# Side-chain substitutions in a minibinder against LdcA

A protein surface that mixes hydrophobic side chains with polar groups poses a double problem: a binder must cover the former closely while leaving the latter with hydrogen-bond partners. Such a site, formed by helices, strands and loops, was the one considered here. It lies on LdcA of the Rhizobium/Agrobacterium group, a muramoyltetrapeptide carboxypeptidase involved in peptidoglycan recycling. All structures and binding outcomes below were computed, and none came from an assay.

Target sequence: MTTQDIVINSRLEEPTSHLTTSGSVTGRLIGGNLDMVATTAGWALPDLRGAILLLEAVNVYRGHVDRQLTLLRKAGHLNGLSGVAVGQFTGFEFDRNFSIIDILREHLDMLGVPVLGGLPLGHGNSPVSALIGAVAELDAKAGTLTIKRSDT

Starting binder, 92 residues: PSEEERELTEEEILRAFDEFLERNVSDPGIKEEYRREVRIFIRNFRLVFGRLPTVKILKRVLRAAKVFVDMGYSPAYFPQKAMLVAIPPDAQ

Co-folded model of the target and the binder:
């Protein structure tokens, strides 16, 4: 092997770090921006069975996140996921009664799979890049998402 | 194996995108941004799959690119969208 894996560490200061559960899984990393995932559903989004779903968002309100995740779930696209990696959810407005983290927790808890939050992926502060389509290892206890690269 | 399954060279992919951009993007600055992002897509696809897109994959990506350009999304999101569309349907 001549290609090094990319290790992405969860950051406690990221609000989504509160979503982290337990367990470890391996799967193809599919997803990214929630709007991009939702708008490809049903015609271009790959089958997510066995995948690690990556979610991040910019310039969203909590109702938008709730609606898009509900649509994905009701359409069956979230069935059979191995895990969820949560990046940066930025641009949402304050709501003293509810938070984006509470909405994410509600939806992600339903899936019953390992969740790793706090990943610096997306459009927040000091982001790093994820490689969509690569095989990844998610370790919620270690707080790492390890992206495997193909040999060349 | 059919022509649809032929792996393209980087030059063929870049040429196809240049033709697409000339037809679909009028702003020279936006066009140049897309040229940079297409190279990121090519690099990322190679890193994930160890090869370049086939003719079939490129056609699918170009159809998605048309929608992407028409919707006015920032070119910066293009590599992510292209990768989502390019992943084979039975990939795990």

In the starting model, binder helix 2 lay against target Leu131, Gly133 and Ala134, while helix 4 reached target Met36 and Ile132. Each step altered the parent sequence, meaning the best design so far, and was compared with it. All substitutions are in the binder.

## Step 1: L47Q

L47Q was predicted to be a neutral change. Leu47, in helix 2, had only grazed target Leu131, Arg149 and Ser150. Gln47 rested against Leu131 and formed a backbone-to-backbone hydrogen bond with Ser150, but these contacts brought no net advantage. The parent sequence was kept.

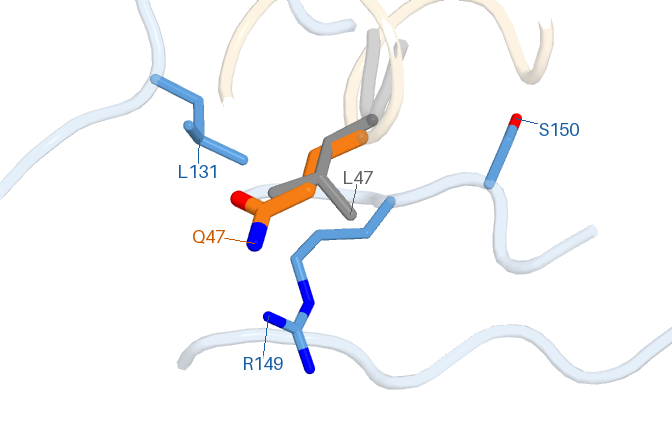
L47Q beside target Leu131, Arg149 and Ser150, with the old side chain gray, the new one orange and the target's residues blue. Only one of the repeated predictions is pictured each time, with dashes for its possible hydrogen bonds; some don't hold up in repeat predictions, and the text doesn't count them.

## Step 2: R46S and V85A

Predicted binding with R46S and V85A held steady. Arg46 in helix 2 had brushed target Thr152, whereas serine made no lasting contact. Position 85 in helix 4 skimmed target Ala44 as either valine or alanine. Both side chains seemed peripheral, and neither substitution was retained.

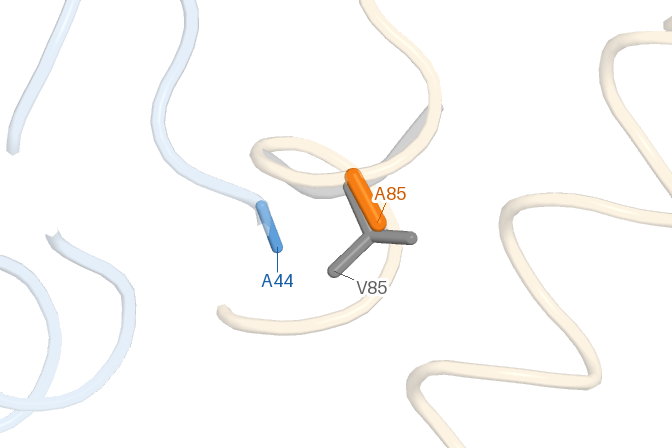
V85A near target Ala44.

## Step 3: P79A

Computationally, the binder carrying P79A bound more favorably than the parent sequence. Neither residue made steady contact with the target, so the benefit was probably indirect. Proline lacks a backbone amide hydrogen, and alanine may have regularized helix 4. Elsewhere, binder Phe68 shifted from target Met36 to Trp43. P79A was carried forward.

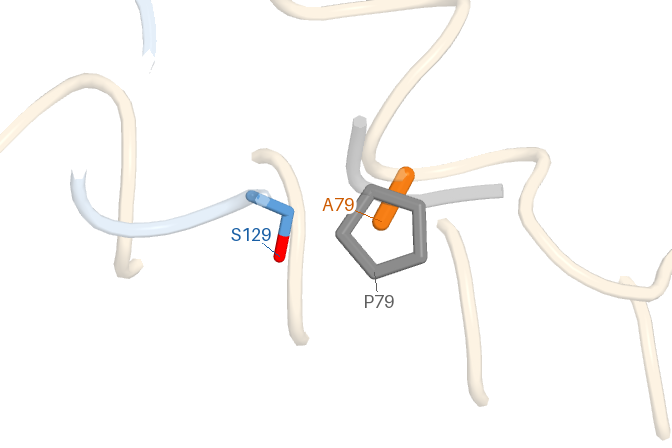
P79A near target Ser129.

## Step 4: F49L and A64S

The expected effect of F49L and A64S on affinity was strongly detrimental, and the binder could no longer be placed reliably. Phe49 in helix 2 had covered target Gly133, and Ala64 in helix 3 had touched target Trp43. Losing a flat ring over glycine or putting a hydroxyl beside tryptophan could each have been responsible. Both were discarded.

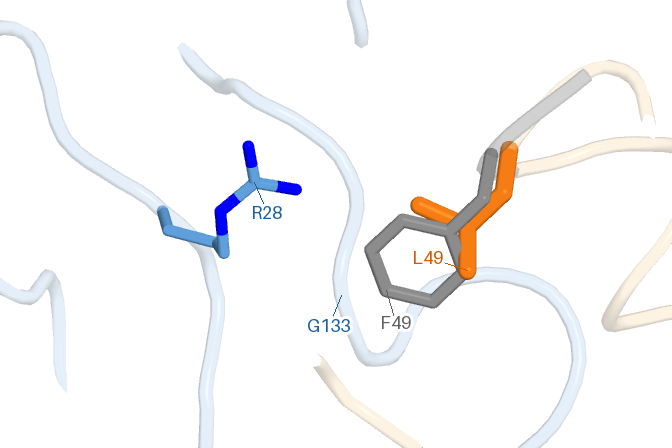
F49L with target Arg28 and Gly133.

## Step 5: A79P and M83F

Incorporating A79P and M83F was predicted to reduce affinity sharply, leaving no dependable model of the complex. The pair restored the less favorable proline to helix 4 and replaced the flexible Met83, which had lain against target Ile132, with a rigid ring. Crowding was plausible, although the phenylalanine was not tested alone. The parent sequence stood.

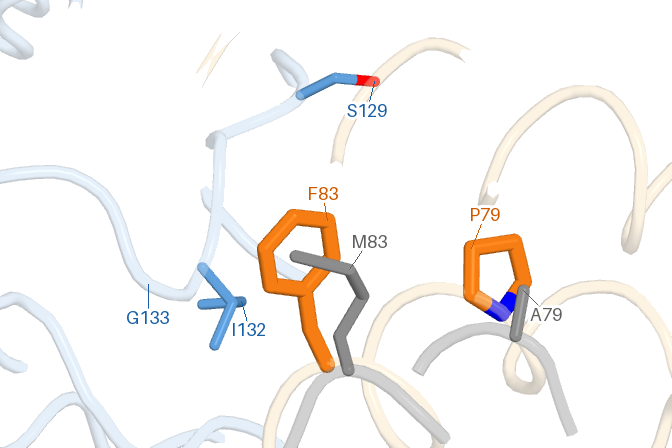
M83F and A79P with target Ser129, Ile132 and Gly133.

## Step 6: A64P, L84A and I87Q

A64P, L84A and I87Q together were a severe predicted setback, with no trustworthy binding arrangement. Leu84 in helix 4 had contacted target Met36, Leu45 and Pro46, and Ile87 in the following loop had met target Ile30 and Gly133. The substitutions removed much of this hydrophobic surface and also put proline into helix 3, where Ala64 had met target Trp43. Their effects could not be separated, and all were dropped.

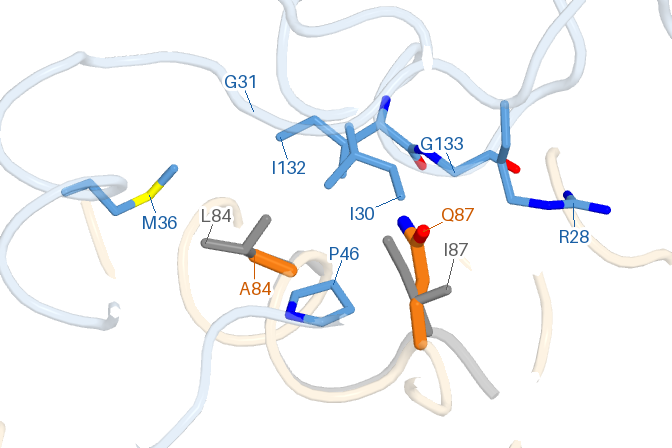
L84A and I87Q, overlaid on the earlier design's pose, with target Ile30, Met36, Pro46 and Gly133.

## Step 7: L47V and V48A

Modelled binding with L47V and V48A worsened greatly. Position 47 remained marginal near target Arg149. Val48 had spanned target Gly133 and Ala134, but alanine reached only Gly133. Poorer coverage of this strand was a likely cause, although valine's low helix propensity at 47 may have contributed. The pair was rejected.

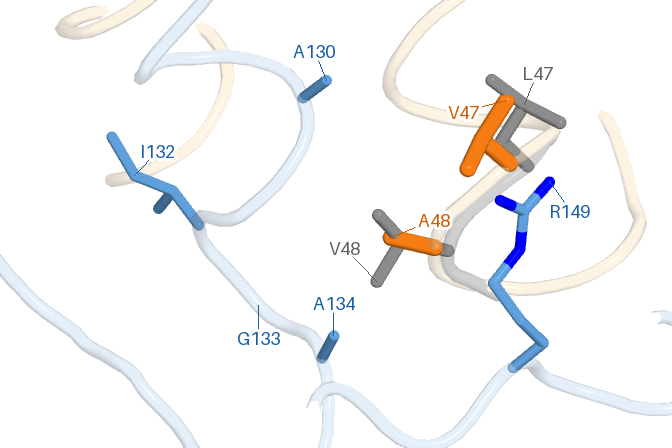
V48A and L47V with target Gly133, Ala134 and Arg149.

## Step 8: N44E and V67T

In the computation, the binder carrying N44E and V67T bound far less favorably than the parent sequence. Asn44 in helix 2 had hydrogen-bonded to target Ser129, including its backbone, while Glu44 simply leaned on target Leu131. A carboxylate cannot donate hydrogen bonds as an amide does. In helix 3, the more polar Thr67 also lost valine's contact with target Trp43. Either loss could have mattered, and neither substitution was kept.

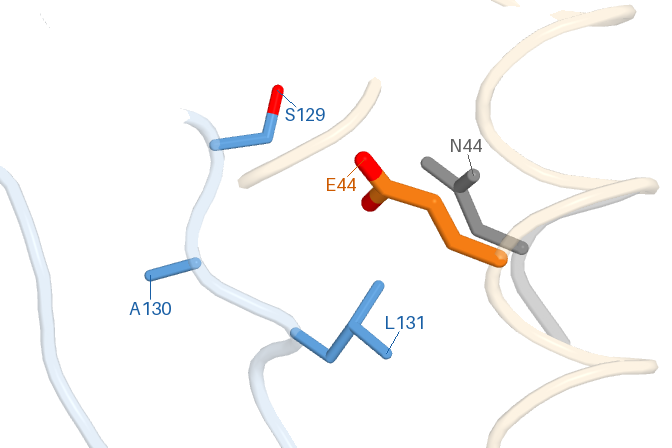
N44E with target Ser129, Ala130 and Leu131.

## Step 9: F68M

The predicted effect of F68M on affinity was detrimental. Phe68 in helix 3 had rested against target Thr40 and Trp43, whereas methionine only brushed Trp43. A new hydrogen bond from binder Tyr77 to target Asn33 did not compensate. In this background, the ring apparently supplied useful coverage of Trp43, and the parent sequence retained it.

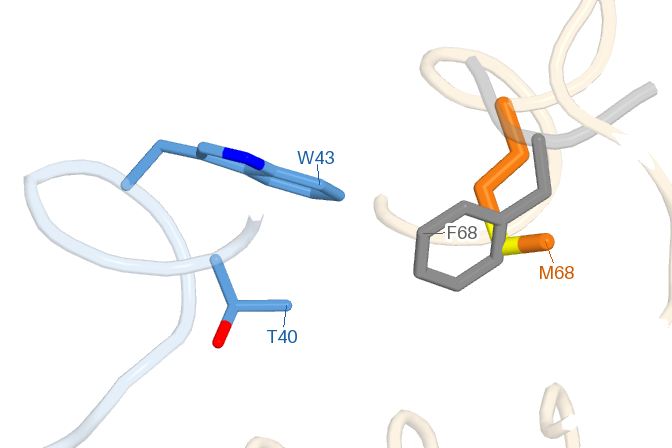
F68M with target Thr40 and Trp43.

## Step 10: M83R

Introducing M83R was expected to lower affinity drastically, and no credible complex emerged. This lone substitution in helix 4 replaced the methionine against target Ile132 with a charged side chain. Burying a guanidinium group on a hydrophobic surface is costly, which probably explained the result. Met83 stayed.

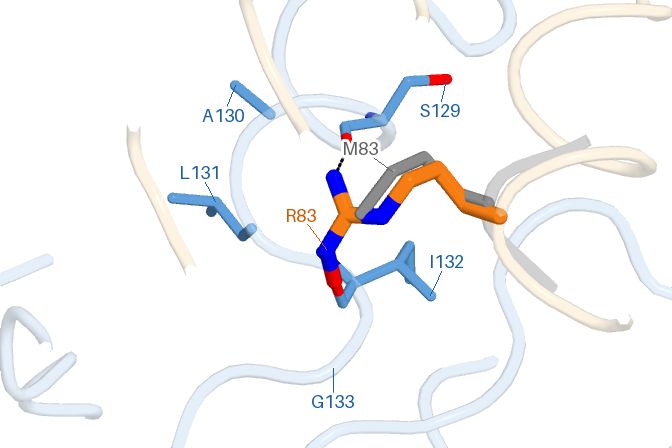
M83R beside target residues Ser129 through Gly133.

## Step 11: F68L and K81W

F68L with K81W was a predicted improvement. Lys81 in helix 4 had contacted only target Met36, but tryptophan extended over Met36, Thr39, Thr40 and Trp43. Leu68 withdrew from Thr40 and Trp43 and just grazed Met36, while binder Tyr73 gained a hydrogen bond to target Asp35. The new ring appeared to take over the surface that Phe68 had covered, which would explain why losing phenylalanine was now tolerated. The pair entered the parent sequence together.

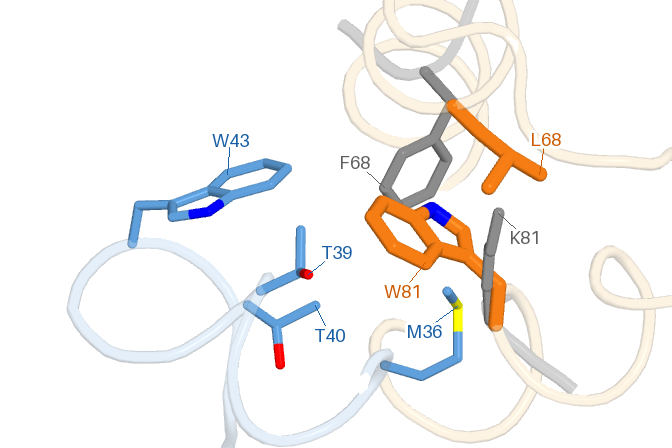
K81W and F68L with target Met36, Thr39, Thr40 and Trp43.

## Step 12: E37Q, F45Y and W81F

Computed binding with E37Q, F45Y and W81F improved. In helix 2, Gln37 gained a faint contact with target Asn125, and position 45 remained without a steady partner. Phe81 kept target Met36, Thr40 and Trp43 but released Thr39. Binder Tyr73 now met Thr39 and hydrogen-bonded to the backbone of Met36. The smaller ring may have made room for it, although no substitution could be credited individually. All three were carried forward.

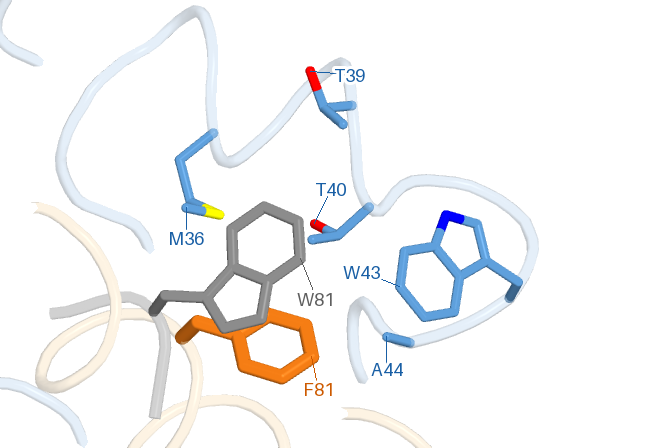
W81F with target Met36, Thr39, Thr40, Trp43 and Ala44.

## Step 13: V67P and P89E

The binder carrying V67P and P89E was computed to bind more favorably than the parent sequence. Pro67 preserved valine's contact with target Trp43, and a proline ring can stack well on an indole. Loop position 89 had no steady contact before or after, while binder Phe81 additionally reached target Ala44. These small differences did not clearly explain the gain. Both substitutions were adopted.

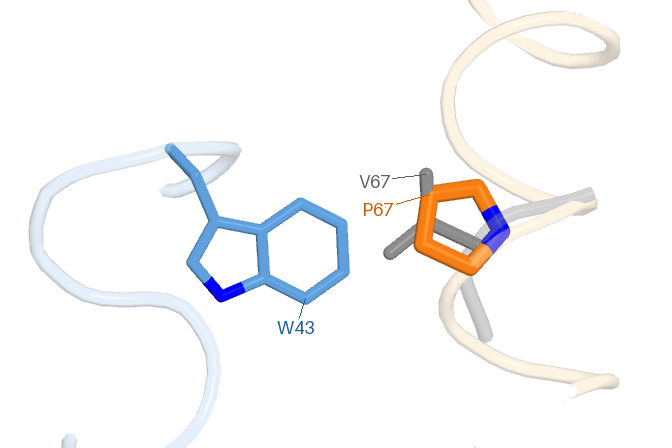
V67P beside target Trp43.

## Step 14: M71S and A79R

The modelled effect of M71S and A79R on affinity was severely detrimental. Met71 in helix 3 had lain against target Trp43, a contact the short serine lost. Arg79 gave up alanine's slight touch on target Ser129, and binder Asn44 lost its hydrogen bond to that serine. Two regions were therefore disturbed at once, and the pair was discarded.

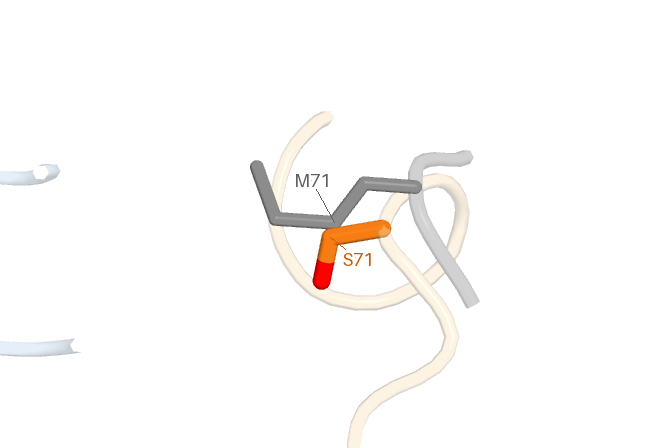
M71S, with the old binder overlaid on the new pose and no target residue close enough to be drawn.

## Step 15: L47Q and L68M

Incorporating L47Q and L68M was not expected to alter affinity appreciably. Gln47 loosened leucine's contact with target Arg149. Met68 kept target Trp43 and added Thr40, but binder Met71 slipped off Trp43. Unlike in step 9, methionine at 68 seemed acceptable, perhaps because Phe81 now covered this patch. The parent sequence was unchanged.

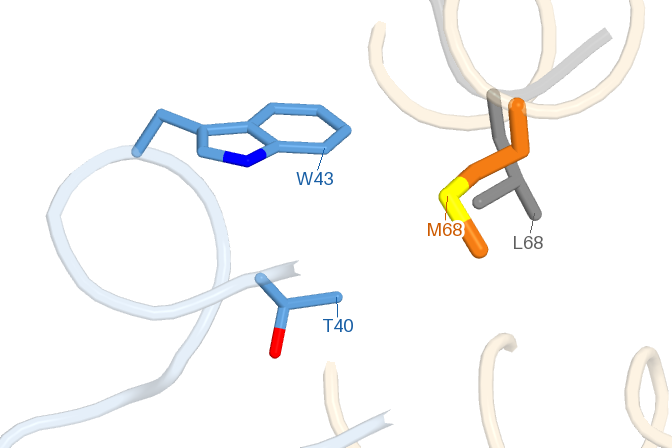
L68M with target Thr40 and Trp43.

## Step 16: A79L and V85I

A79L and V85I amounted to a major predicted setback. Ile85 pressed more closely on target Ala44 than valine had, while Leu79 made no steady contact. Binder Met71 lost target Trp43, and binder Tyr73 lost both target Thr39 and its hydrogen bond to the Met36 backbone. Added bulk on helix 4 may have displaced these neighbors. Neither substitution was kept.

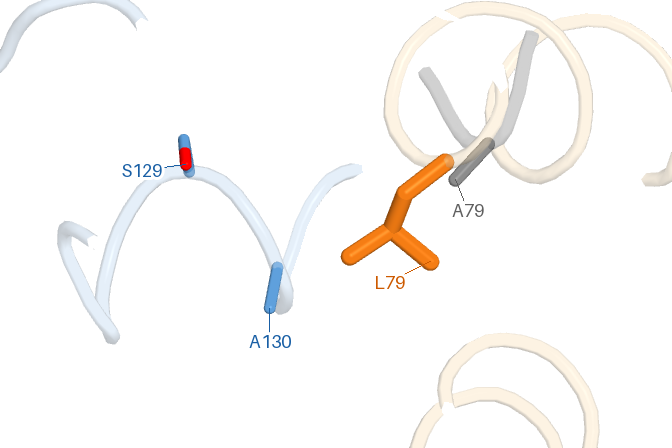
A79L near target Ser129 and Ala130.

## The resulting design

The best design came from step 13 and combined E37Q, F45Y, V67P, F68L, P79A, K81F and P89E. It was predicted to bind far better than the starting binder, with a confidently modelled interface.

Final sequence: PSEEERELTEEEILRAFDEFLERNVSDPGIKEEYRRQVRIFIRNYRLVFGRLPTVKILKRVLRAAKPLVDMGYSPAYFAQFAMLVAIPEDAQ

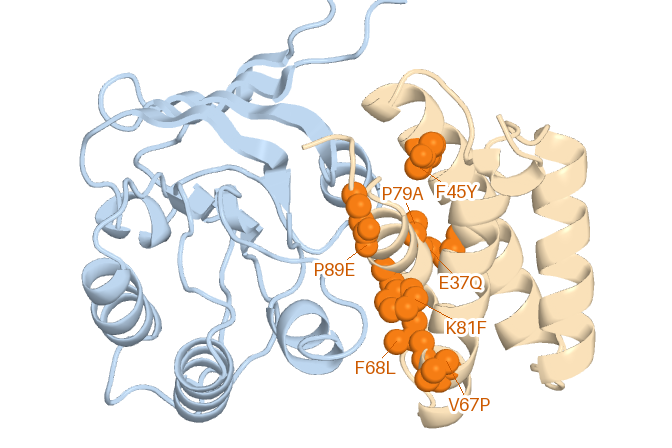
The whole final complex, with the target pale blue, the binder pale orange and side chains that differ from the start as orange spheres.

## What this target wants from a binder

The predictions favored nonpolar cover for target Trp43, supplied by binder Pro67, Leu68, Met71 and an aromatic ring at 81. They also favored hydrophobic side chains at binder 83, 84 and 87 over target Ile132, Pro46 and Ile30, with Val48 and Phe49 against target Gly133. Polar contacts completed the preferred interface: binder Asn44 bonded to target Ser129, Tyr73 to Asp35 and the Met36 backbone, and Gln80 to the Asn33 backbone. Alanine was the favored residue at binder 79, whereas position 47 tolerated glutamine.

The clearest things to avoid were arginine at binder 83, proline at 79, and loss of the ring at 68 without another at 81. The predictions also disfavored variants that shrank or added polarity to the main hydrophobic contacts, replaced Asn44 or enlarged Ala79, although that evidence came from combined substitutions.